The target was an H-NS histone family protein.

Target sequence: MTTAEALEKIYESLANDNVELDAAIKDLKAALAAEGLKEAVVEPTRLAQNNRQGRKLMQSYFKKKGVTVTFAA

Starting antibody Fv, with each chain numbered sequentially: VH: QVQLVQSGAEVKKPGASVKVSCKGSGYKFTLGRIHWVRQAPGQRLEWIGEIKPYNGDTKYNQKFKGRVTLTVDISASTAYMELSSLRSEDTAVYYCARSRKSLFQVVALFIWGQGTLVTVSS VL: DVVMTQSPLSLPVTPGEPASISCRSSQSLVASNGLIQLNWYLQKPGQSPQLLIYGASDRFSGVPDRFSGSGSGTDFTLKISRVEAEDVGVYYCMQTLQYPFTFGQGTKVEIK

Predicted structure:
């Protein structure tokens, strides 16, 4: 699965009460490794609530799962 | 556009039951939660409960002492609130409202139905 | 249950002037992850409530920037920097930290 496909699973999970979120993060981690990427670039407009504290919580949670997240401008 | 459309006004006698419907459109109905909130004349908003259409899980305000039942029909994209053993103090406008929550979000009721007046009188 | 107390309950205003509404909770609304589970709604005459502010301070999409929210813990404030005629209605704070979710009494804002 590509990084883009894995990110779509992330967005869908976040819109649906975190259903299968940890599995989607695992898939994202694998996709990043397969593509030689060190970080996932998330579109913040795809988040249901786009605020600074929510973005920082997301970054922290993903980092604990081994995924570095940045946000597109 | 995302909408919640509720069933029409009801007039009931004490002791009866009422079932109010809330049809969602413009989004995938299994996403998020449907809440029910009522407002008696001149009173504050009062949360009744919530249901997750995805799996039917519910939470209820214990004030209603098991008189309320929340259900969904996914194929019809419709949520239902049934309130039994009606009393005159149950006269209120009943709203459905939608939220979403992730680990990174606040629970907020960002879309509301138009409300359903339920009148309980003898 | 978490008790939500608003003040004032009635707020007559002159258009163009600021308005301030207080909401106090009987316990902290800060969740273990640091998110503040406090929201503000406006119910205009004859309408359903509409979300204004979530998480104490974040404006919902389409809400004018004359509305601002602040506070943490147990004390919260909604401010309208310059009241317009369309801002009349009843304002409610709501906590979503603990079941059952609870609302304040409402603050009726009206033109004097």
């Amino acid at each position: 699965m590509t990084t883009a496909e894995a990110l779509e699973k992330i967005y869908e999970s976040l819109a649906n009460d975190n259903v299968e979120l940890d599995a989607a993060i695992k898939d994202l981690k694998a996709a990043l490794a397969a593509e030689g990427l060190k970080e996932a670039v998330v579109e913040p407009t795809r988040l249901a609530q786009n605020n600074r504290q929510g973005r920082k919580l997301m970054q922290s949670y993903f980092k604990k799962k081994g995924v570095t997240v940045t946000f597109a401008a | 556009q995302v909408q919640l459309v509720q069933s029409g006004a009801e007039v009931k006698k004490p002791g009866a039951s009422v079932k109010v419907s809330c049809k969602g459109s413009g989004y995938k109905f299994t996403l998020g939660r449907i809440h029910w909130v009522r407002q008696a004349p001149g009173q504050r908003l009062e949360w009744i409960g919530e249901i997750k259409p995805y799996n039917g899980d519910t939470k209820y305000n214990q004030k209603f002492k098991g008189r309320v039942t929340l259900t969904v029909d996914i194929s019809a994209s419709t949520a239902y609130m049934e309130l039994s053993s009606l009393r005159s103090e149950d006269t209120a406008v009943y709203y459905c409202a939608r939220s979403r929550k992730s680990l990174f979000q606040v629970v907020a009721l960002f879309i509301w139905g138009q409300g359903t007046l339920v009148t309980v009188s003898s | 249950d978490v008790v939500m107390t608003q003040s004032p309950l009635s707020l007559p205003v002159t258009p163009g002037e600021p308005a301030s509404i207080s909401c106090r909770s009987s316990q902290s609304l800060v969740a273990s992850n640091g998110l503040i589970q406090l929201n503000w709604y406006l119910q205009k005459p004859g309408q359903s409530p509409q979300l204004l502010i979530y998480g104490a301070s974040d404006r919902f999409s389409g809400v004018p920037d004359r509305f601002s929210g602040s506070g943490s813990g147990t004390d919260f404030t909604l401010k309208i920097s310059r009241v317009e005629a369309e801002d009349v209605g009843v304002y409610y704070c709501m906590q979503t930290l603990q079941y059952p979710f609870t609302f304040g009494q409402g603050t009726k804002v009206e033109i004097k």

All structures and effects on binding described here were computed with a model, and none was measured.

The first mutant carried heavy-chain F104L in CDR-H3, where Phe104 sat among the target's Leu14, Leu21, Gly54, Leu57, Met58, Tyr61 and Phe62. Predicted affinity was far lower than for the starting design, which remained the running best. The model could not place the mutant reliably. Leucine is also hydrophobic, so the loss suggested that this pocket between helices depended on the size and flat shape of the phenyl ring.

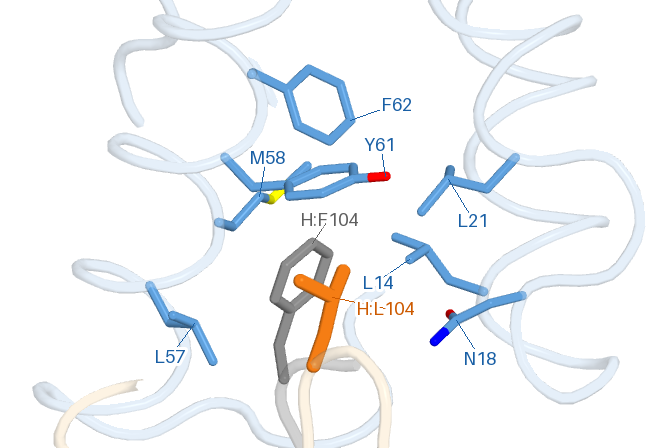
Heavy-chain F104L is shown with the old side chain in gray, the new one in orange and target residues in blue, including Leu14, Leu21, Leu57, Met58 and Tyr61. Throughout, dashed lines are the polar contacts of just the one model drawn; the discussion ignores those that don't recur across predictions.

Heavy-chain T30L changed a CDR-H1 threonine that only grazed the target's Asn16. Predicted affinity was essentially unchanged, and the mutation was not kept. Leucine made the same marginal contact, so the position probably lay too far out for its side chain to matter much.

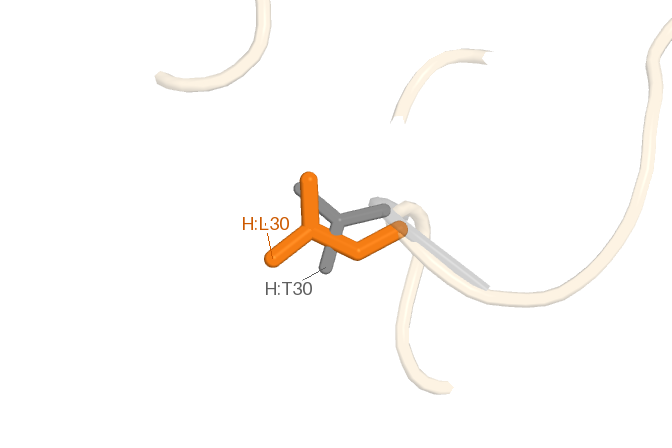
Heavy-chain T30L is shown with no target residue near enough to be drawn.

In heavy-chain L103N, the CDR-H3 leucine being replaced lay against the target's Asn18 and Tyr61 and made a backbone hydrogen bond to Asn18. This mutant had lower predicted affinity than the running best. Its binding geometry was uncertain, but asparagine may have held its polar amide too close to the backbone to cover the surface that leucine had covered.

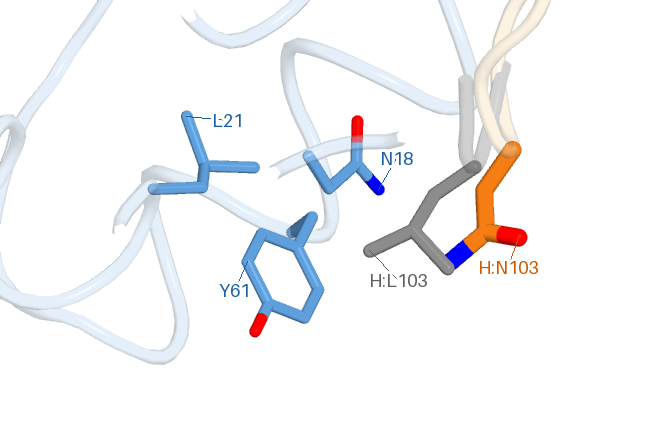
Heavy-chain L103N appears beside target residues Asn18, Leu21 and Tyr61.

Heavy-chain S102D put an aspartate in place of a CDR-H3 serine that touched the target's Leu14. Predicted affinity fell, and serine stayed. No dependable structure of the complex emerged. A plausible cause was the cost of partly burying a negative charge beside a hydrophobic residue and near the target's acidic Asp17.

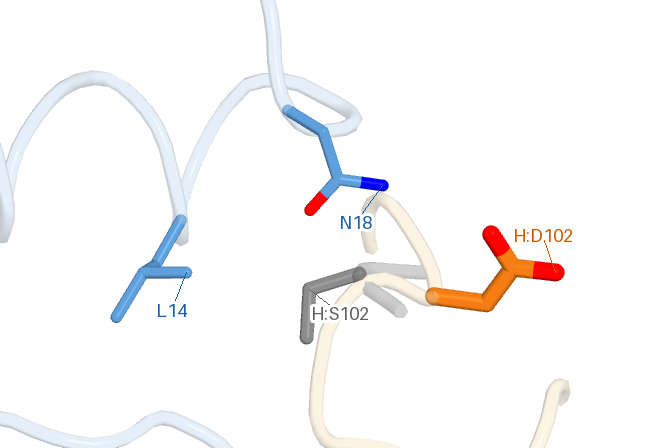
Heavy-chain S102D is laid onto the earlier design's pose, with target residues Leu14 and Asn18.

Heavy-chain S102R exchanged the same serine, next to the target's Leu14, for arginine. The result was a far lower predicted affinity, and the model settled on no clear binding mode. With both charges now disfavored, the site seemed to suit neutral residues, and arginine was probably too bulky as well.

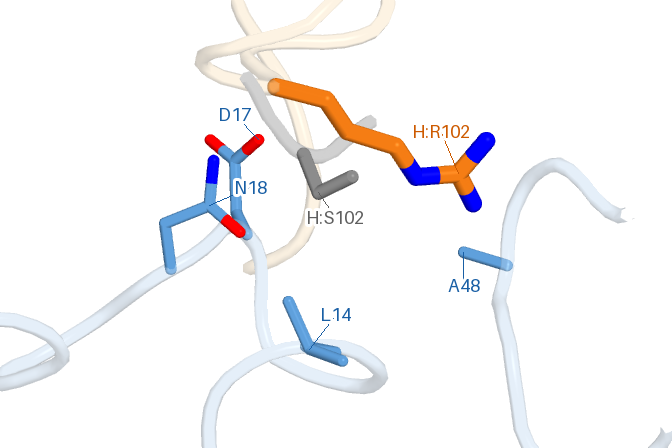
Heavy-chain S102R is shown among target residues Leu14, Asp17, Asn18 and Ala48.

With heavy-chain S102N, asparagine replaced that serine against the target's Leu14. Predicted affinity was higher, and this mutant became the running best. Asn102 formed a hydrogen bond to the backbone of Leu14, which suggested that a compact, neutral amide could reach this partner without burying a charge. Elsewhere, heavy-chain Lys52 came to rest against the target's Asp17, light-chain Asp58 gained a hydrogen bond to the target's Asn51, and heavy-chain Phe104 lost contact with the target's Gly54.

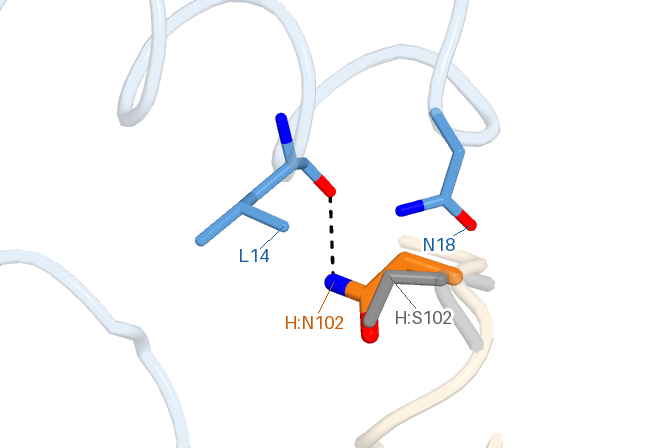
Heavy-chain S102N is shown with target residues Leu14 and Asn18.

Heavy-chain V106P altered a CDR-H3 valine whose backbone formed a hydrogen bond with the target's Gln49. Predicted affinity dropped below that of the running best. Proline kept the bond, heavy-chain Gln105 gained one to the backbone of Gln49, and heavy-chain Phe104 again touched the target's Gly54, while light-chain Asn33 parted from the target's Leu57. These mixed changes did not clearly explain the drop, although proline may have strained the loop.

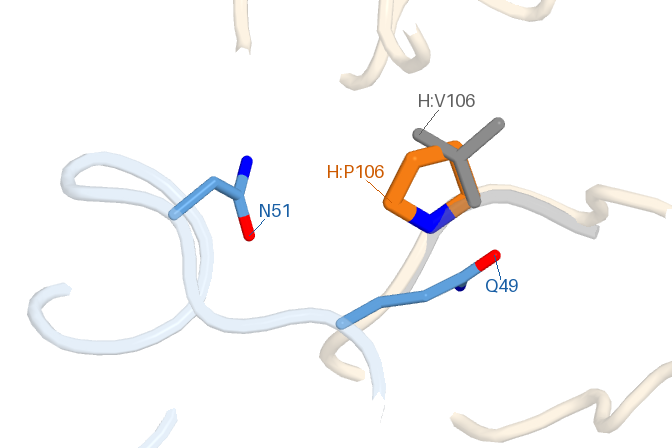
Heavy-chain V106P appears next to target residues Gln49 and Asn51.

Light-chain L35P replaced a CDR-L1 leucine that rested on Gln53 and Leu57 in a target helix. The mutant's predicted affinity was far lower. Its contacts could not be assigned with confidence, but proline would have removed much of the leucine's hydrophobic reach and could also have distorted the loop.

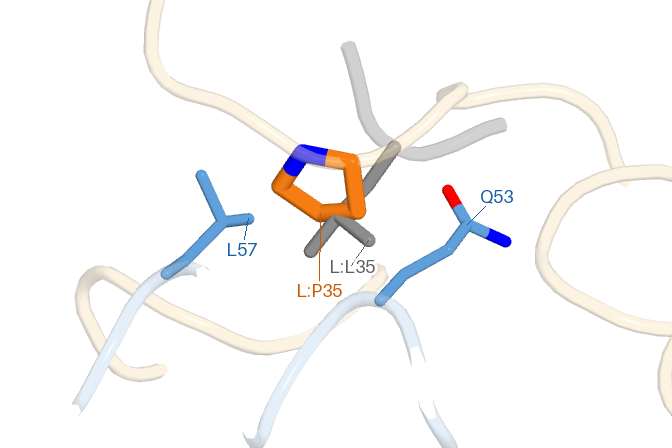
Light-chain L35P is shown with target residues Gln53 and Leu57.

Heavy-chain Q105T shortened a CDR-H3 residue that lay against the target's Gln49. Predicted affinity rose, and the mutation joined heavy-chain S102N in the running best. Threonine kept the contact with Gln49, while the hydrogen bond to the target's Asn51 passed from light-chain Asp58 to light-chain Tyr54. The local contacts gave no obvious reason for the gain, though a less flexible, beta-branched side chain may have steadied the loop.

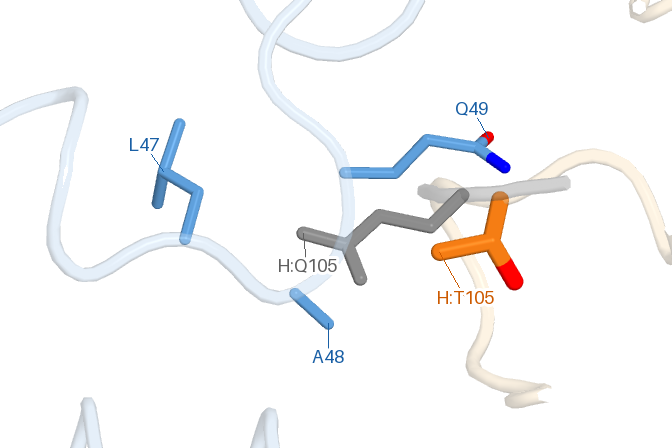
Heavy-chain Q105T appears alongside target residues Leu47, Ala48 and Gln49.

Light-chain L35Y introduced an aromatic ring where leucine met the target's Gln53 and Leu57. Predicted affinity fell far below that of the running best, and the model gave no trustworthy arrangement of the complex. Tyrosine was probably too large for the space. Taken with the proline mutant, this pointed to a close fit between leucine and the helix.

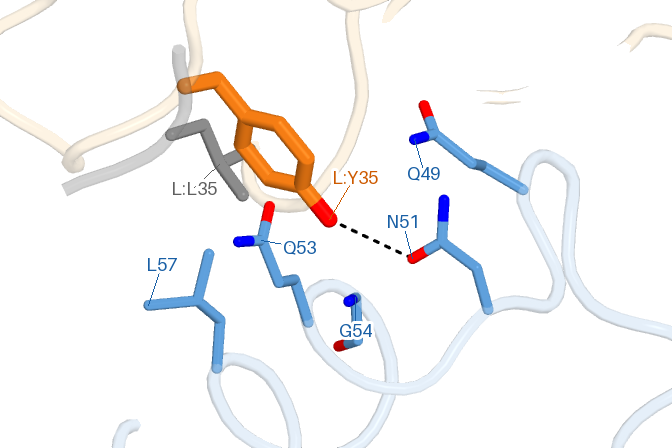
Light-chain L35Y is shown with target residues Gln49, Asn51, Gln53, Gly54 and Leu57.

Heavy-chain F104L was tried again, now in the running best carrying S102N and Q105T, where Phe104 contacted the target's Leu14, Leu21, Leu57, Met58 and Tyr61. Once more, predicted affinity was far lower and the binder's placement was uncertain. The nearby improvements apparently could not make up for an underfilled pocket.

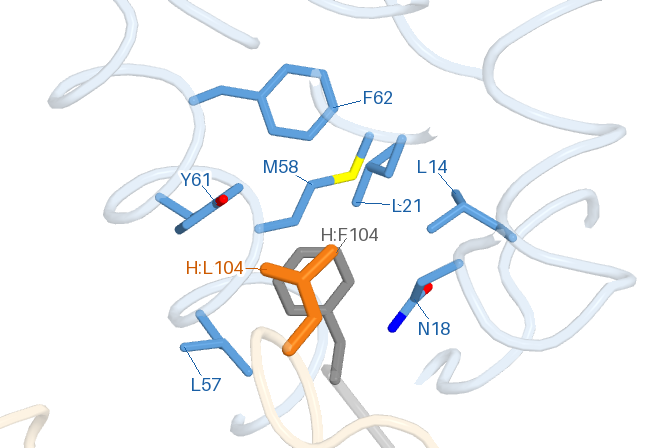
Heavy-chain F104L is surrounded by target residues including Leu14, Leu21, Leu57, Met58, Tyr61 and Phe62.

Light-chain Y54Q changed a framework tyrosine that leaned on the target's Gln49 and Asn51 and formed a hydrogen bond with Asn51. Predicted affinity came out lower, so tyrosine was retained. Glutamine touched Gln49 and made a hydrogen bond to it but no longer engaged Asn51, which bonded to light-chain Asp58 instead. The new polar contacts seemed a poor exchange for a rigid ring that spanned both target residues.

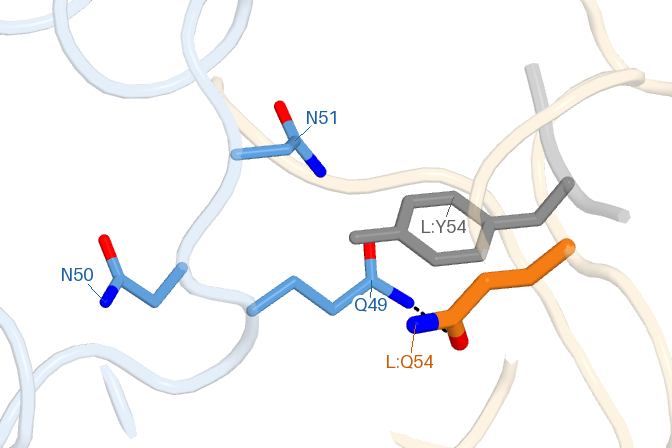
Light-chain Y54Q is shown beside target residues Gln49, Asn50 and Asn51.

In light-chain N33H, histidine replaced a CDR-L1 asparagine that touched the target's Leu57. The mutation lowered predicted affinity and was left behind. Histidine still contacted Leu57, but light-chain Tyr54 lost its hydrogen bond to the target's Asn51. The larger ring may have nudged the light chain out of its preferred position.

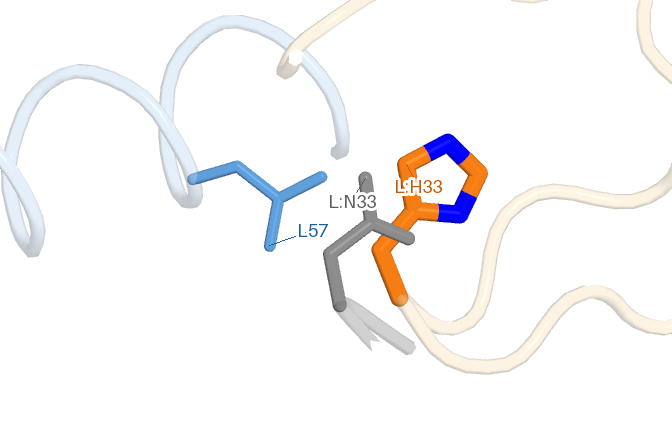
Light-chain N33H appears with target residue Leu57.

Heavy-chain K101N removed a CDR-H3 lysine that made only glancing contact with the target's Asp17. Predicted affinity was far lower than for the running best, and no reliable complex was obtained. So slight a contact did not account for the loss. The lysine may have supported the shape of the loop or supplied a favorable positive charge near Asp17.

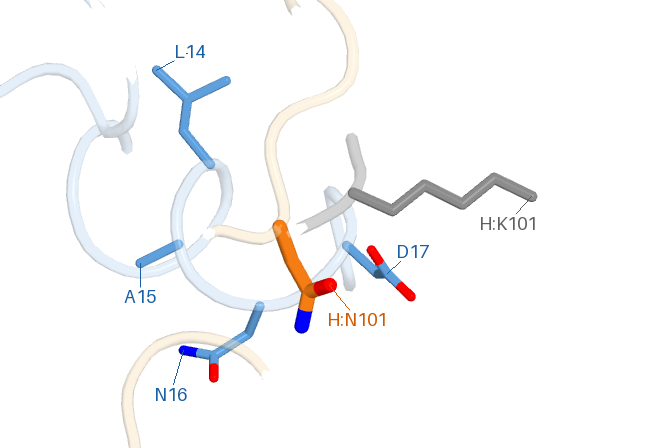
Heavy-chain K101N is shown near target residues Leu14, Ala15, Asn16 and Asp17.

Heavy-chain K52R swapped out a CDR-H2 lysine that lay against the target's Asp17 and formed a salt bridge with it. With higher predicted affinity, this mutant became the running best, retaining heavy-chain S102N and Q105T. Arginine preserved both interactions with Asp17 and added a hydrogen bond to the backbone of the target's Asn16. Its broad guanidinium group probably helped by engaging neighboring residues of this loop at once.

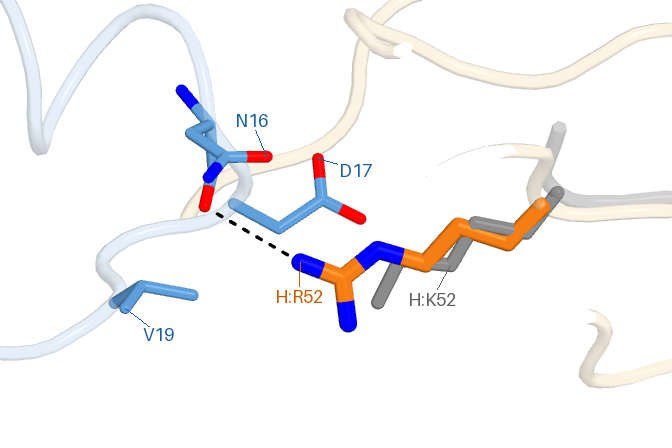
Heavy-chain K52R is shown with target residues Asn16, Asp17 and Val19.

Heavy-chain F104Y added a hydroxyl to the ring enclosed by the target's Leu14, Leu21, Leu57, Met58 and Tyr61. Predicted affinity fell steeply, and the model could not position the mutant with any certainty. The pocket likely offered neither room nor a hydrogen-bonding partner for the hydroxyl. Together with the leucine mutants, this suggested a site closely matched to phenylalanine.

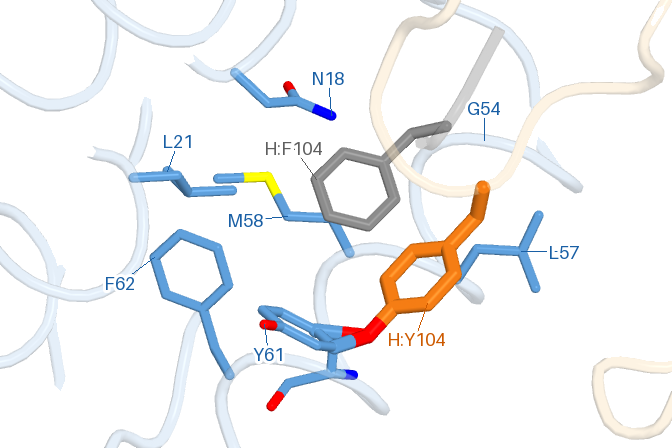
Heavy-chain F104Y appears among target residues including Leu21, Gly54, Leu57, Met58, Tyr61 and Phe62.

Light-chain Y54D placed an aspartate where tyrosine covered the target's Gln49 and Asn51 and made a hydrogen bond to the latter. Far lower predicted affinity followed. Aspartate kept a hydrogen bond to Asn51 but lost the ring's packing. Heavy-chain Thr105 also separated from Gln49, and light-chain Gly34 lost its backbone hydrogen bond to the target's Gln53, although light-chain Ser57 gained a hydrogen bond to that residue. As with glutamine, the missing ring was the likely cause, and a shorter, charged replacement appeared to disturb its neighbors more.

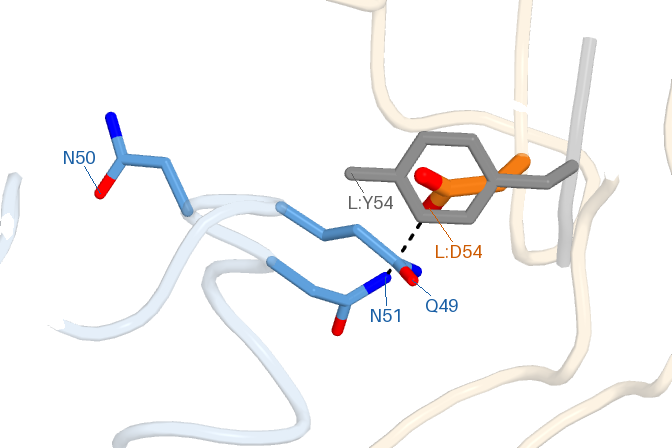
Light-chain Y54D is shown with target residues Gln49, Asn50 and Asn51.

Heavy-chain L103Q substituted glutamine for the leucine that contacted the target's Asn18 and Tyr61 and bonded to Asn18 through its backbone. Predicted affinity stayed about level, and the running best was unchanged. Glutamine reproduced these contacts, though light-chain Tyr54 lost its hydrogen bond to the target's Asn51. Since the shorter asparagine had fared worse in the starting design, reach seemed to matter more here than strict hydrophobicity.

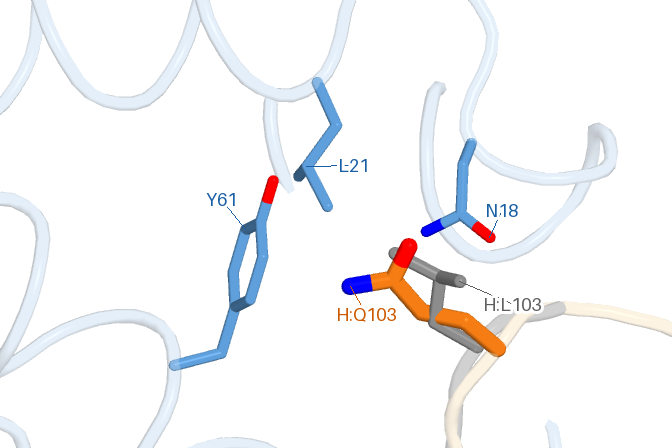
Heavy-chain L103Q appears beside target residues Asn18, Leu21 and Tyr61.

The best design overall combined heavy-chain K52R, S102N and Q105T. Its predicted affinity was far higher than that of the starting design, and its interface was modelled with confidence.

Its sequence was: VH: QVQLVQSGAEVKKPGASVKVSCKGSGYKFTLGRIHWVRQAPGQRLEWIGEIRPYNGDTKYNQKFKGRVTLTVDISASTAYMELSSLRSEDTAVYYCARSRKNLFTVVALFIWGQGTLVTVSS VL: DVVMTQSPLSLPVTPGEPASISCRSSQSLVASNGLIQLNWYLQKPGQSPQLLIYGASDRFSGVPDRFSGSGSGTDFTLKISRVEAEDVGVYYCMQTLQYPFTFGQGTKVEIK

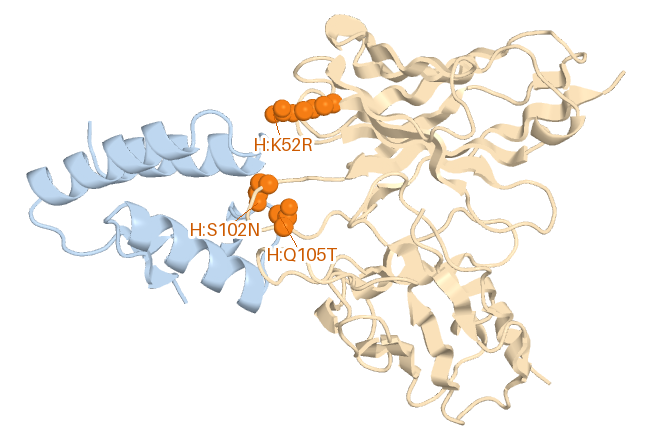
The whole final complex is shown with the target in pale blue, the binder in pale orange and the side chains that differ from the start as orange spheres.

For this target, the predictions favored a phenylalanine at heavy-chain position 104, filling the hydrophobic pocket formed by the target's Leu14, Leu21, Leu57, Met58 and Tyr61. Beside it, heavy-chain position 103 needed enough length to lie on the target's Asn18 and Tyr61, which either leucine or glutamine provided. Along the helix bearing the target's Gln53 and Leu57, light-chain Leu35 and Asn33 were preferred to the replacements tried.

Around the target's Leu14 to Asp17, the predictions favored side chains able to donate hydrogen bonds to the backbone: a neutral asparagine at heavy-chain position 102 and an arginine at heavy-chain position 52. The target's Asp17 was met by positive charge from that arginine and from heavy-chain Arg33, which was never varied, and heavy-chain Lys101 was worth keeping despite its faint contact. At the target's Gln49 and Asn51, the preferred partners were heavy-chain Thr105, the backbone of heavy-chain Val106 and the ring of light-chain Tyr54.

The changes to avoid, on these predictions, were a smaller or more polar residue in the phenylalanine pocket, either charge at heavy-chain position 102, asparagine at heavy-chain position 101 or 103, proline at heavy-chain position 106 or light-chain position 35, bulkier rings at light-chain positions 33 and 35, and trading the packing of light-chain Tyr54 for a smaller polar side chain.